# Exploring antibody substitutions against a bacterial lactoylglutathione lyase family enzyme

The target was a bacterial catechol 2,3-dioxygenase-like lactoylglutathione lyase family enzyme.

Target sequence: MPLDHIVTFLLTQNPDAATRFYRDMLGFTFVRDDGFALVFDLHGTPLRIGKVPSHTPAQNTVLGWEVSDMKAVVAELSAKGVAFERYPNMGQDEQGICTFPTGDKVAWFKDPDGNVLSLSQHAAV

Starting antibody Fv, with heavy (H:) and light (L:) chains each numbered sequentially: VH: EVQLQQSGAELVKPGASVKLSCTASGFTLTTYDMHWVKQRPEQGLEWIGRIWTKLGWTRYDPKFQGKATITADTSSNSAYLQVSSLTSEDTAVYYCARVDYSDYDDYYWGQGTSVTVSS VL: DIQMTQTTSSLSASLGDRVTISCRASQDIKNFLNWYQQKPDGTVKLLIYYTSILQSGVPSRFSGSGSGTDYSLTISNLEQEDVATYFCQQEQSDVRTFGGGTKLEIK

This is the structural model for those sequences.
């Protein structure tokens, strides 16, 4: 099966703000604007953010990262101005981190287009 | 060198239309998004709209919808702004601007085109 | 659309002064605010984006701050070349809007 490499996709109706977010806040490398999409390198995985005149974001997580130290990453992103989402009945701490009974941790945030993003830390064995 | 060269000043009558040009040199227009901005005499800046030059899609401030038309032409490496049904309120300097999402991420602005609507 | 208000339309100061220009949004713009400088000859350039990040080549005497609906541009150690009109501009919305501008003069 020649499905060699994964490519991630999002949509933006506001490419200026999307660039501020992914390049300047999250620190990902801007590769190019090819006229259809903003292209970023997510540490070896391409992200294409398609430019559209209008976008209604999904309610579910559409892109996420696994992290080894949730508290440290959340603190760093919060210091850069990322506002982590808070939901009722999720048992989130003051930083917005949810810890499940398994020990797994999740935190959610949004990009400027309202796309829901997440961080996950799997429980240590 | 990156440059946006805008067309010369226009003196036009009320009710007419005008079409302004913005020609890119030092880069290929279709690799960038282009914006148009209006500035009336002694007044602030008003964003008119943008064109995704490769796709041909446009987005306007609602108050310019139907008043302004933004187009691009790859063969001439130029963007255009047409303003219709001219009134004295359309007397302004009109700027084009390129948005570059690379390390020089700002609106690189043309020199402006003065349009005077007089009866 | 999001309205941007600069209540001070003009401002006079002396060389070496510290001046602050205010900008208010009609709703939370989540720090997606830029500052532009328009020189008397009409030349426009970006000074600051995302509230506080200086564009390359902008002197460090320029700084930006704010959050939510309230933002400001500060120019410390004012120089003659700083004579210009300063505009805030939000990009939280894909429909950009500018403040009315603040004209800075040296007395």
């Amino acid at each position: 099966m020649p499905l060699d490499h994964i490519v991630t996709f999002l949509l933006t109706q506001n490419p200026d703000a999307a660039t501020r977010f992914y390049r300047d806040m999250l620190g990902f490398t801007f590769v190019r604007d090819d006229g259809f999409a903003l292209v970023f390198d997510l540490h070896g995985t391409p992200l294409r953010i398609g430019k559209v005149p209008s976008h209604t974001p999904a309610q579910n997580t559409v892109l996420g990262w696994e992290v080894s130290d949730m508290k440290a990453v959340v603190a760093e992103l919060s210091a850069k101005g990322v506002a982590f989402e808070r939901y009722p009945n999720m048992g989130q701490d003051e930083q917005g981190i949810c810890t499940f009974p398994t020990g797994d941790k999740v935190a959610w945030f949004k990009d400027p287009d309202g796309n829901v993003l997440s961080l996950s830390q799997h429980a240590a064995v | 060198e990156v440059q946006l060269q805008q067309s010369g000043a226009e003196l036009v009558k009320p009710g007419a239309s005008v079409k302004l040009s913005c020609t890119a040199s030092g880069f290929t227009l279709t690799t960038y998004d282009m914006h148009w901005v209006k500035q009336r005499p002694e007044q602030g800046l008003e964003w008119i709209g943008r064109i995704w030059t490769k796709l041909g899609w446009t987005r306007y401030d609602p108050k310019f919808q139907g008043k302004a038309t933004i187009t691009a032409d790859t063969s001439s490496n130029s963007a255009y702004l047409q303003v219709s049904s001219l009134t004295s309120e359309d007397t302004a300097v009109y700027y084009c601007a390129r948005v570059d999402y690379s390390d020089y991420d700002d609106y690189y602005w043309g020199q402006g085109t003065s349009v005077t609507v007089s009866s | 659309d999001i309205q941007m208000t600069q209540t001070t339309s003009s401002l006079s100061a002396s060389l070496g002064d510290r001046v602050t220009i205010s900008c208010r949004a009609s709703q939370d713009i989540k720090n997606f605010l830029n500052w532009y400088q328009q020189k008397p000859d009409g030349t426009v350039k970006l000074l600051i984006y995302y509230t506080s990040i200086l564009q390359s080549g902008v002197p460090s005497r320029f700084s930006g701050s704010g959050s939510g609906t309230d933002y400001s541009l500060t120019i410390s150690n004012l120089e003659q070349e700083d004579v210009a009109t300063y505009f805030c501009q939000q990009e939280q919305s894909d429909v950009r809007t500018f403040g009315g501008g603040t004209k800075l003069e040296i007395k």

All structures and outcomes here were predicted by a structural model, and none was verified by experiment.

## Round 1: L:Phe32Trp

With L:Phe32Trp in CDR-L1, association with the target was predicted to be less favorable than for the parent, the best design so far. The phenylalanine had rested against the target's Ala17, Arg20 and Pro112. The tryptophan variant could not be placed reliably, so its contacts were unknown, though the larger ring may have been too bulky for this spot. The parent was kept.

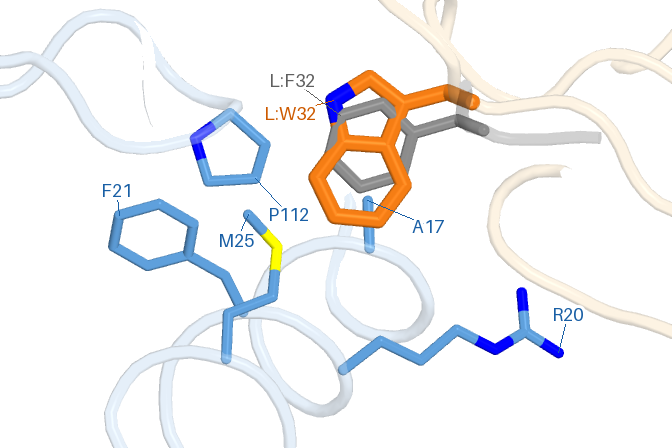
L:Phe32Trp near the target's Ala17, Arg20 and Pro112, with the old side chain in gray, the new one in orange and target residues in blue. Each close-up shows one of several predicted models, with close polar atoms joined by dashes; the text counts only contacts that most of the models share.

## Round 2: H:Thr28Asp and L:Arg96Phe

When H:Thr28Asp in CDR-H1 and L:Arg96Phe in CDR-L3 were introduced together, the model made the antibody a tighter partner. H:28 had no lasting contact with the target before or after. L:Arg96 had hydrogen-bonded to the target's Asn14 and formed a salt bridge with Asp16, and phenylalanine kept only the packing against Asp16. Nearby, L:Asp94 began to touch the target's Gln13.

A salt bridge must repay the cost of stripping water from its charges, so losing one need not hurt. Neither substitution was tested alone, however, so neither could take the credit. Both were carried forward.

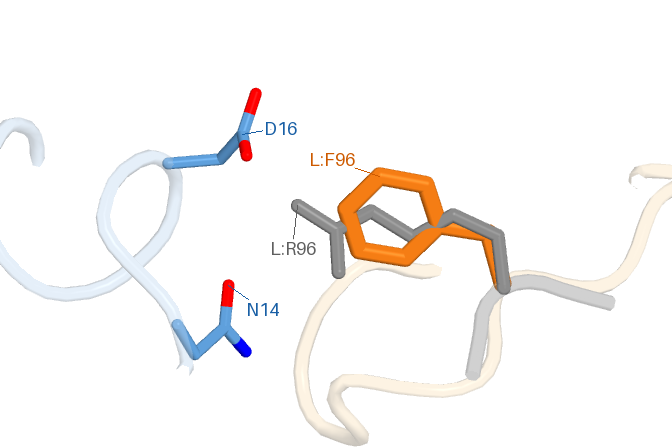
L:Arg96Phe beside the target's Asn14 and Asp16.

## Round 3: L:Tyr50Leu

According to the model, L:Tyr50Leu in CDR-L2 probably boosted affinity. Leucine lay against the same helical target residues as tyrosine had, Arg20 and Met25, while L:Phe32 gained contact with Met25. Methionine and the stem of arginine both offer nonpolar surface, and the smaller leucine may have let the neighboring ring settle against it too. This variant became the parent.

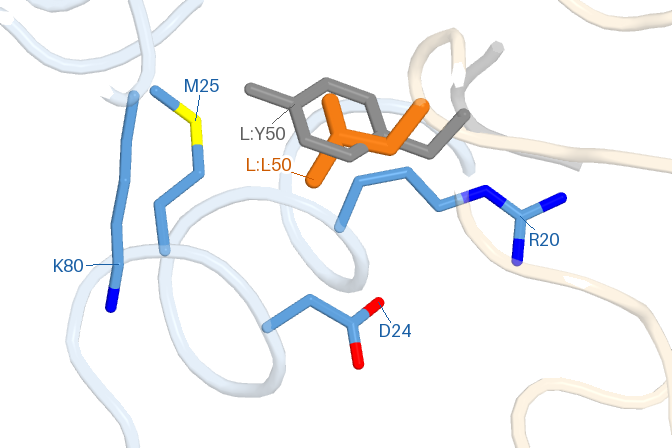
L:Tyr50Leu with the target's Arg20, Asp24, Met25 and Lys80.

## Round 4: L:Asn31Lys

Next came L:Asn31Lys in CDR-L1, which neither raised nor lowered predicted affinity appreciably. Asparagine had hydrogen-bonded to the backbone of the target's Lys80, whereas lysine leaned on Gly81. Elsewhere, H:Asp106 gained a salt bridge with the target's Arg20. These changes may have offset one another, or may simply have mattered little. The parent stayed.

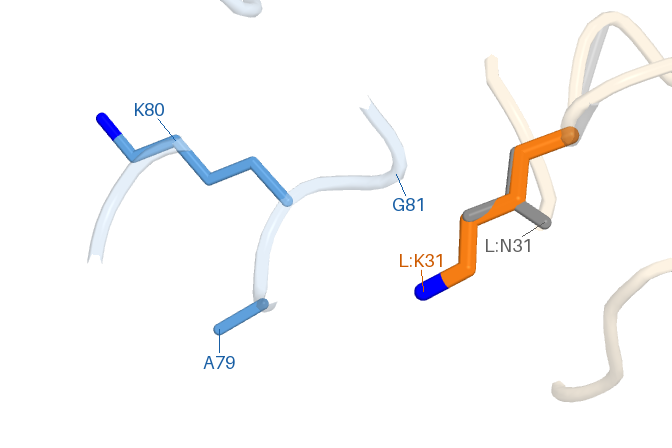
L:Asn31Lys next to the target's Ala79, Lys80 and Gly81.

## Round 5: H:Arg59Ser

For H:Arg59Ser in CDR-H2, the prediction was essentially no change from the parent. The arginine had only grazed the target's Pro53, and serine made no consistent contact. H:Arg50 also lost its packing on the target's Pro15. The long side chain at H:59 apparently contributed little, but shortening it brought no benefit, and the substitution was dropped.

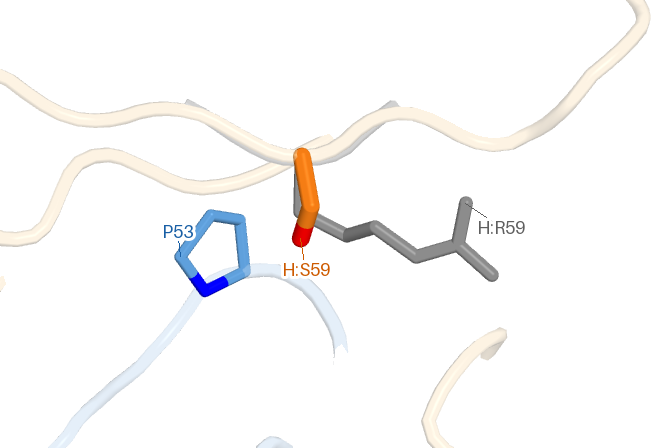
H:Arg59Ser near the target's Pro53.

## Round 6: H:Arg50Tyr and H:Tyr107Arg

The variant combining H:Arg50Tyr in CDR-H2 with H:Tyr107Arg in CDR-H3 was modelled as a far weaker binder. In the parent, H:Arg50 had packed against the target's Pro15 and formed a salt bridge with Asp16, while H:Tyr107 had hydrogen-bonded to Asp16 and Arg20.

No dependable binding pose emerged for the variant. Removing the positive charge at H:50 could have been costly, as could placing a new one near the target's Arg20. The two effects could not be separated, and both substitutions were discarded.

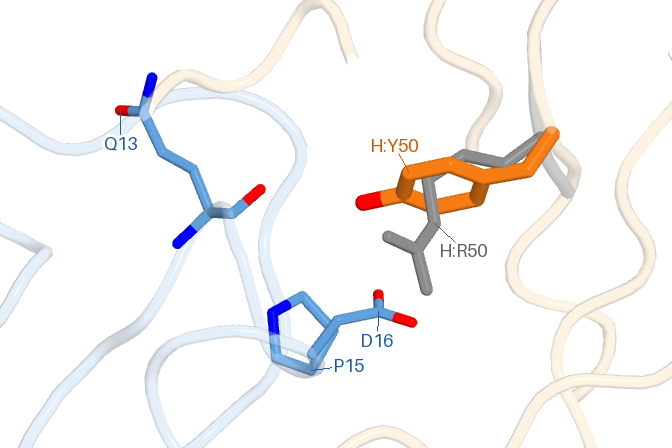
H:Arg50Tyr, overlaid on the parent's pose, with the target's Gln13, Pro15 and Asp16.

## Round 7: H:Arg50Leu and L:Leu50Ile

For the antibody carrying H:Arg50Leu in CDR-H2 and L:Leu50Ile in CDR-L2, predicted association was strongly disfavored relative to the parent. The model again could not settle on a pose. Leucine at H:50 had no charge to pair with the target's Asp16, and isoleucine, which branches close to the backbone, may have fitted Arg20 and Met25 less well than L:Leu50 had.

Rounds 6 and 7 both removed H:Arg50, which suggested that it mattered, although each included a second change. The parent was retained.

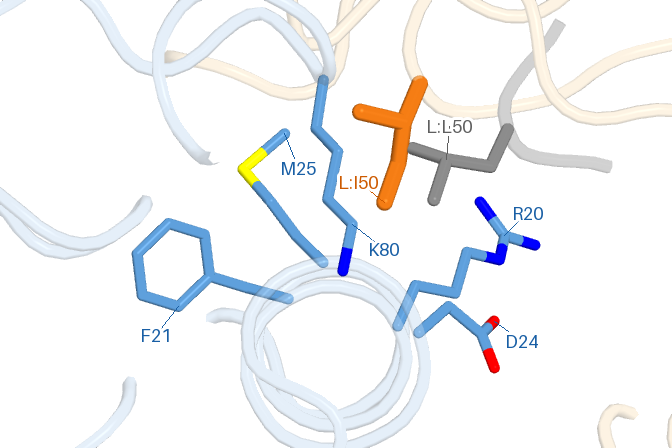
L:Leu50Ile among the target's Arg20, Phe21, Asp24, Met25 and Lys80.

## Round 8: H:His35Asn

With H:His35Asn built into CDR-H1, the antibody was expected to be about as tight a partner as before. Histidine had just brushed the target's Asp16, and asparagine made no stable contact. H:Leu55 also lost its packing on the target's Lys51, and the backbone of L:Ser93 lost a hydrogen bond to Asn14. None of these contacts seemed essential, and the parent was left as it was.

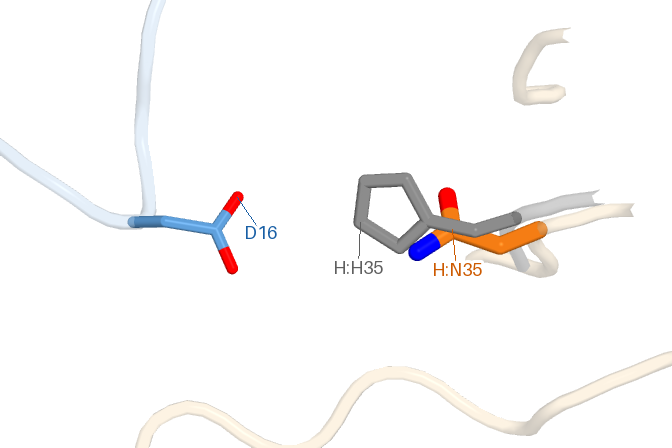
H:His35Asn near the target's Asp16.

## Round 9: H:Asp33Tyr and L:Glu91Asp

In the model, H:Asp33Tyr in CDR-H1 together with L:Glu91Asp in CDR-L3 lowered affinity sharply. H:Asp33 had formed a salt bridge with the target's Lys51, despite lying near the target's own Asp33. L:Glu91 had similarly paired with the target's Arg20 while sitting close to the like-charged Asp16, and its backbone had hydrogen-bonded to Asn14.

The variant's placement was too uncertain to give contacts. Tyrosine removed one negative charge and aspartate shortened the reach of the other, so either salt bridge or both may have been lost. Neither substitution was kept.

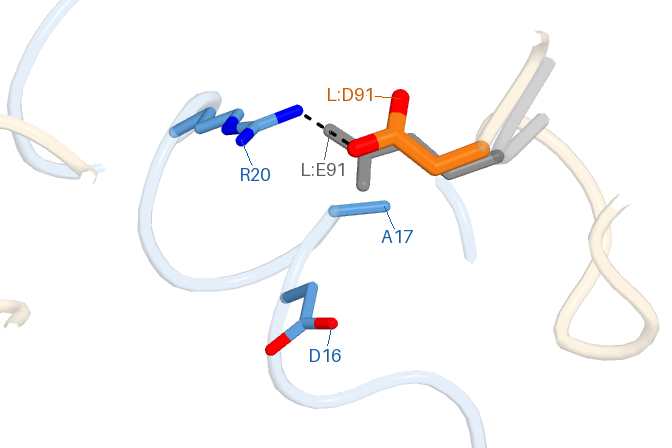
L:Glu91Asp with the target's Asp16, Ala17 and Arg20.

## Round 10: L:Asn31Gln

Then came L:Asn31Gln in CDR-L1, and computed affinity stayed roughly level. The longer amide gave up the hydrogen bond to the backbone of the target's Lys80 and only skimmed Lys80 and Gly81. Since lysine had also been tolerated here, that bond appeared dispensable. L:Asn31 remained in the parent.

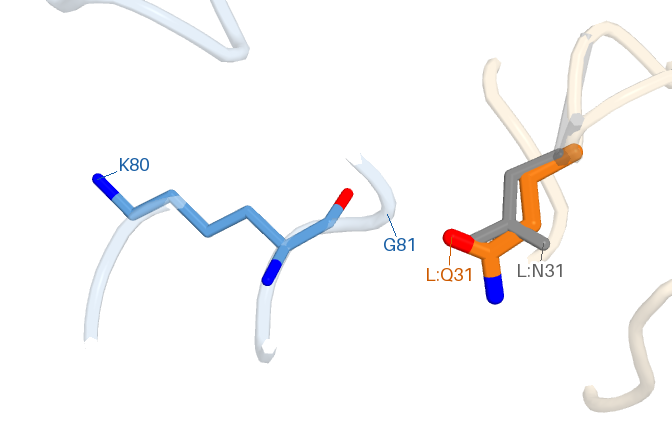
L:Asn31Gln beside the target's Lys80 and Gly81.

## Round 11: L:Tyr49Phe

The framework substitution L:Tyr49Phe amounted to no real change in predicted binding. Both rings lay against the target's Arg20, suggesting that the hydroxyl was unnecessary. In CDR-H3, H:Tyr101 gained a hydrogen bond to the target's Asp16 and lost contact with its Asp33, while H:Tyr104 picked up packing on Arg23. The substitution was not carried forward.

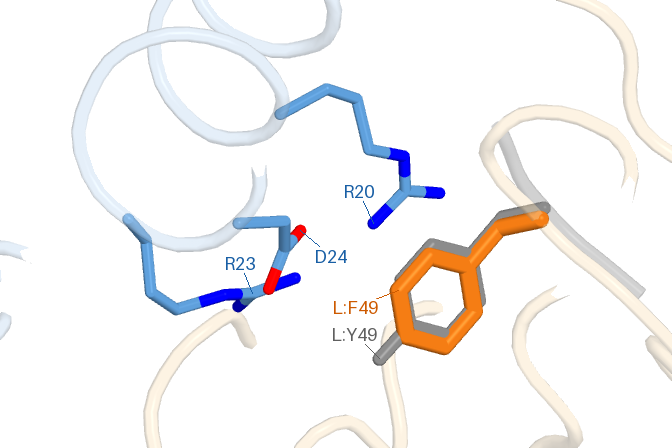
L:Tyr49Phe with the target's Arg20, Arg23 and Asp24.

## Round 12: L:Asp94Thr

Modelled in complex with the target, the CDR-L3 variant L:Asp94Thr seemed no different in binding strength. Aspartate had hydrogen-bonded to the target's Gln13 and packed against Gln13 and Asn14, while threonine kept only the packing on Gln13.

Elsewhere, H:Arg59 gained hydrogen bonds to the target backbone at Gln13 and Pro53, H:Tyr101 gained one to Asp16, and H:Trp52 lost contact with Pro53. The new bonds may have made up for the losses. The parent stayed in place.

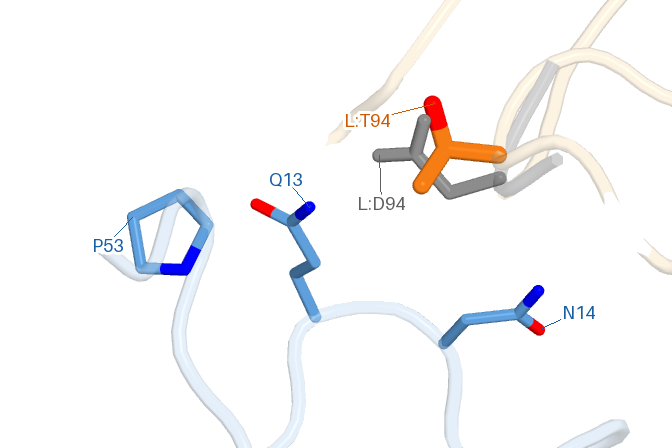
L:Asp94Thr near the target's Gln13, Asn14 and Pro53.

## Round 13: H:Leu55Asn

With H:Leu55Asn in CDR-H2, association was predicted to be favored over the parent's. Leucine had packed against the target's Phe36 and Lys51, yet asparagine made only glancing contact with Phe36, so the contacts did not explain the gain. A small polar residue may have suited the antibody loop better, but that was speculation. This variant became the parent.

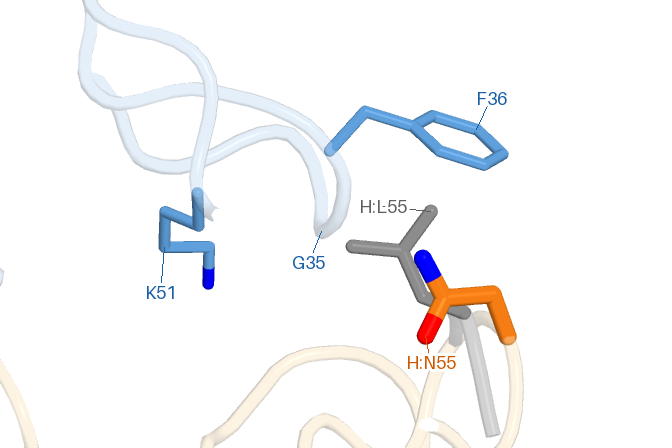
H:Leu55Asn beside the target's Gly35, Phe36 and Lys51.

## Round 14: H:Tyr101Phe

When H:Tyr101Phe was introduced into CDR-H3, the model found the antibody an essentially unchanged partner. Phenylalanine kept the packing on the target's Asp16, Thr19 and Phe30, as well as the hydrogen bond from its own backbone to Arg23. It lost contact with the target's Pro15, Asp33 and Leu38, while H:Tyr104 gained contact with Arg23. The ring and backbone seemed able to do the job without the hydroxyl. Tyrosine was retained.

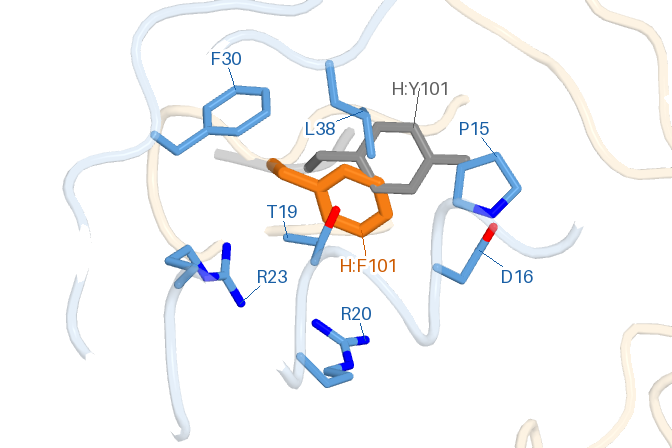
H:Tyr101Phe surrounded by the target's Pro15, Asp16, Thr19, Arg23, Phe30 and Leu38.

## The final design and what the target wants

The best design was the round 13 variant, carrying H:Thr28Asp, H:Leu55Asn, L:Tyr50Leu and L:Arg96Phe. It was predicted to bind far better than the starting antibody, with a confidently modelled interface.

Final sequence: VH: EVQLQQSGAELVKPGASVKLSCTASGFDLTTYDMHWVKQRPEQGLEWIGRIWTKNGWTRYDPKFQGKATITADTSSNSAYLQVSSLTSEDTAVYYCARVDYSDYDDYYWGQGTSVTVSS VL: DIQMTQTTSSLSASLGDRVTISCRASQDIKNFLNWYQQKPDGTVKLLIYLTSILQSGVPSRFSGSGSGTDYSLTISNLEQEDVATYFCQQEQSDVFTFGGGTKLEIK

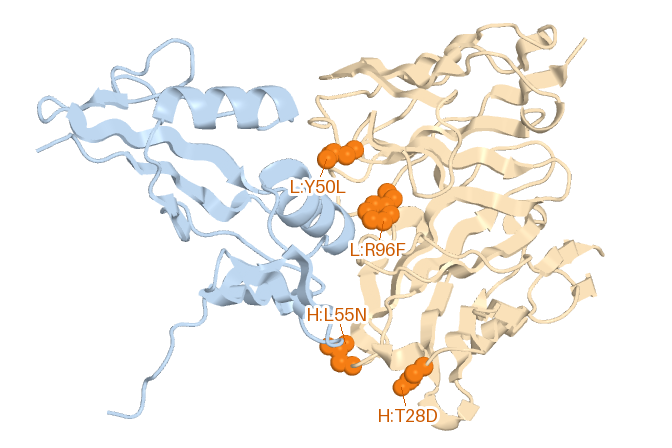
The whole final complex, with the target in pale blue, the antibody in pale orange and side chains that differ from the start as orange spheres.

The predictions favored moderately sized nonpolar side chains against the target's helical Arg20 and Met25: phenylalanine over tryptophan at L:32, and leucine over tyrosine at L:50. Either tyrosine or phenylalanine served at L:49, and at H:101 against the target's Asp16, Thr19 and Phe30. H:Trp52 and H:Trp57 covered the target's Val52 and Pro53, while the backbone of L:91 to L:93 hydrogen-bonded to Asn14, though those positions' roles were not tested individually.

The predictions also favored keeping H:Arg50 opposite the target's Asp16, H:Asp33 opposite Lys51 and L:Glu91 opposite Arg20, along with H:Tyr107 as a hydrogen-bond partner for Asp16. Changing these was the main thing to avoid, although the evidence came only from paired substitutions.

Asparagine was preferred to leucine at H:55, and L:Phe96 was favored in combination with H:Asp28. The replacements tried at L:31, L:94, H:35 and H:59 made little predicted difference. Overall, the model rewarded a good fit and well-placed charges more than extra bulk or extra contacts.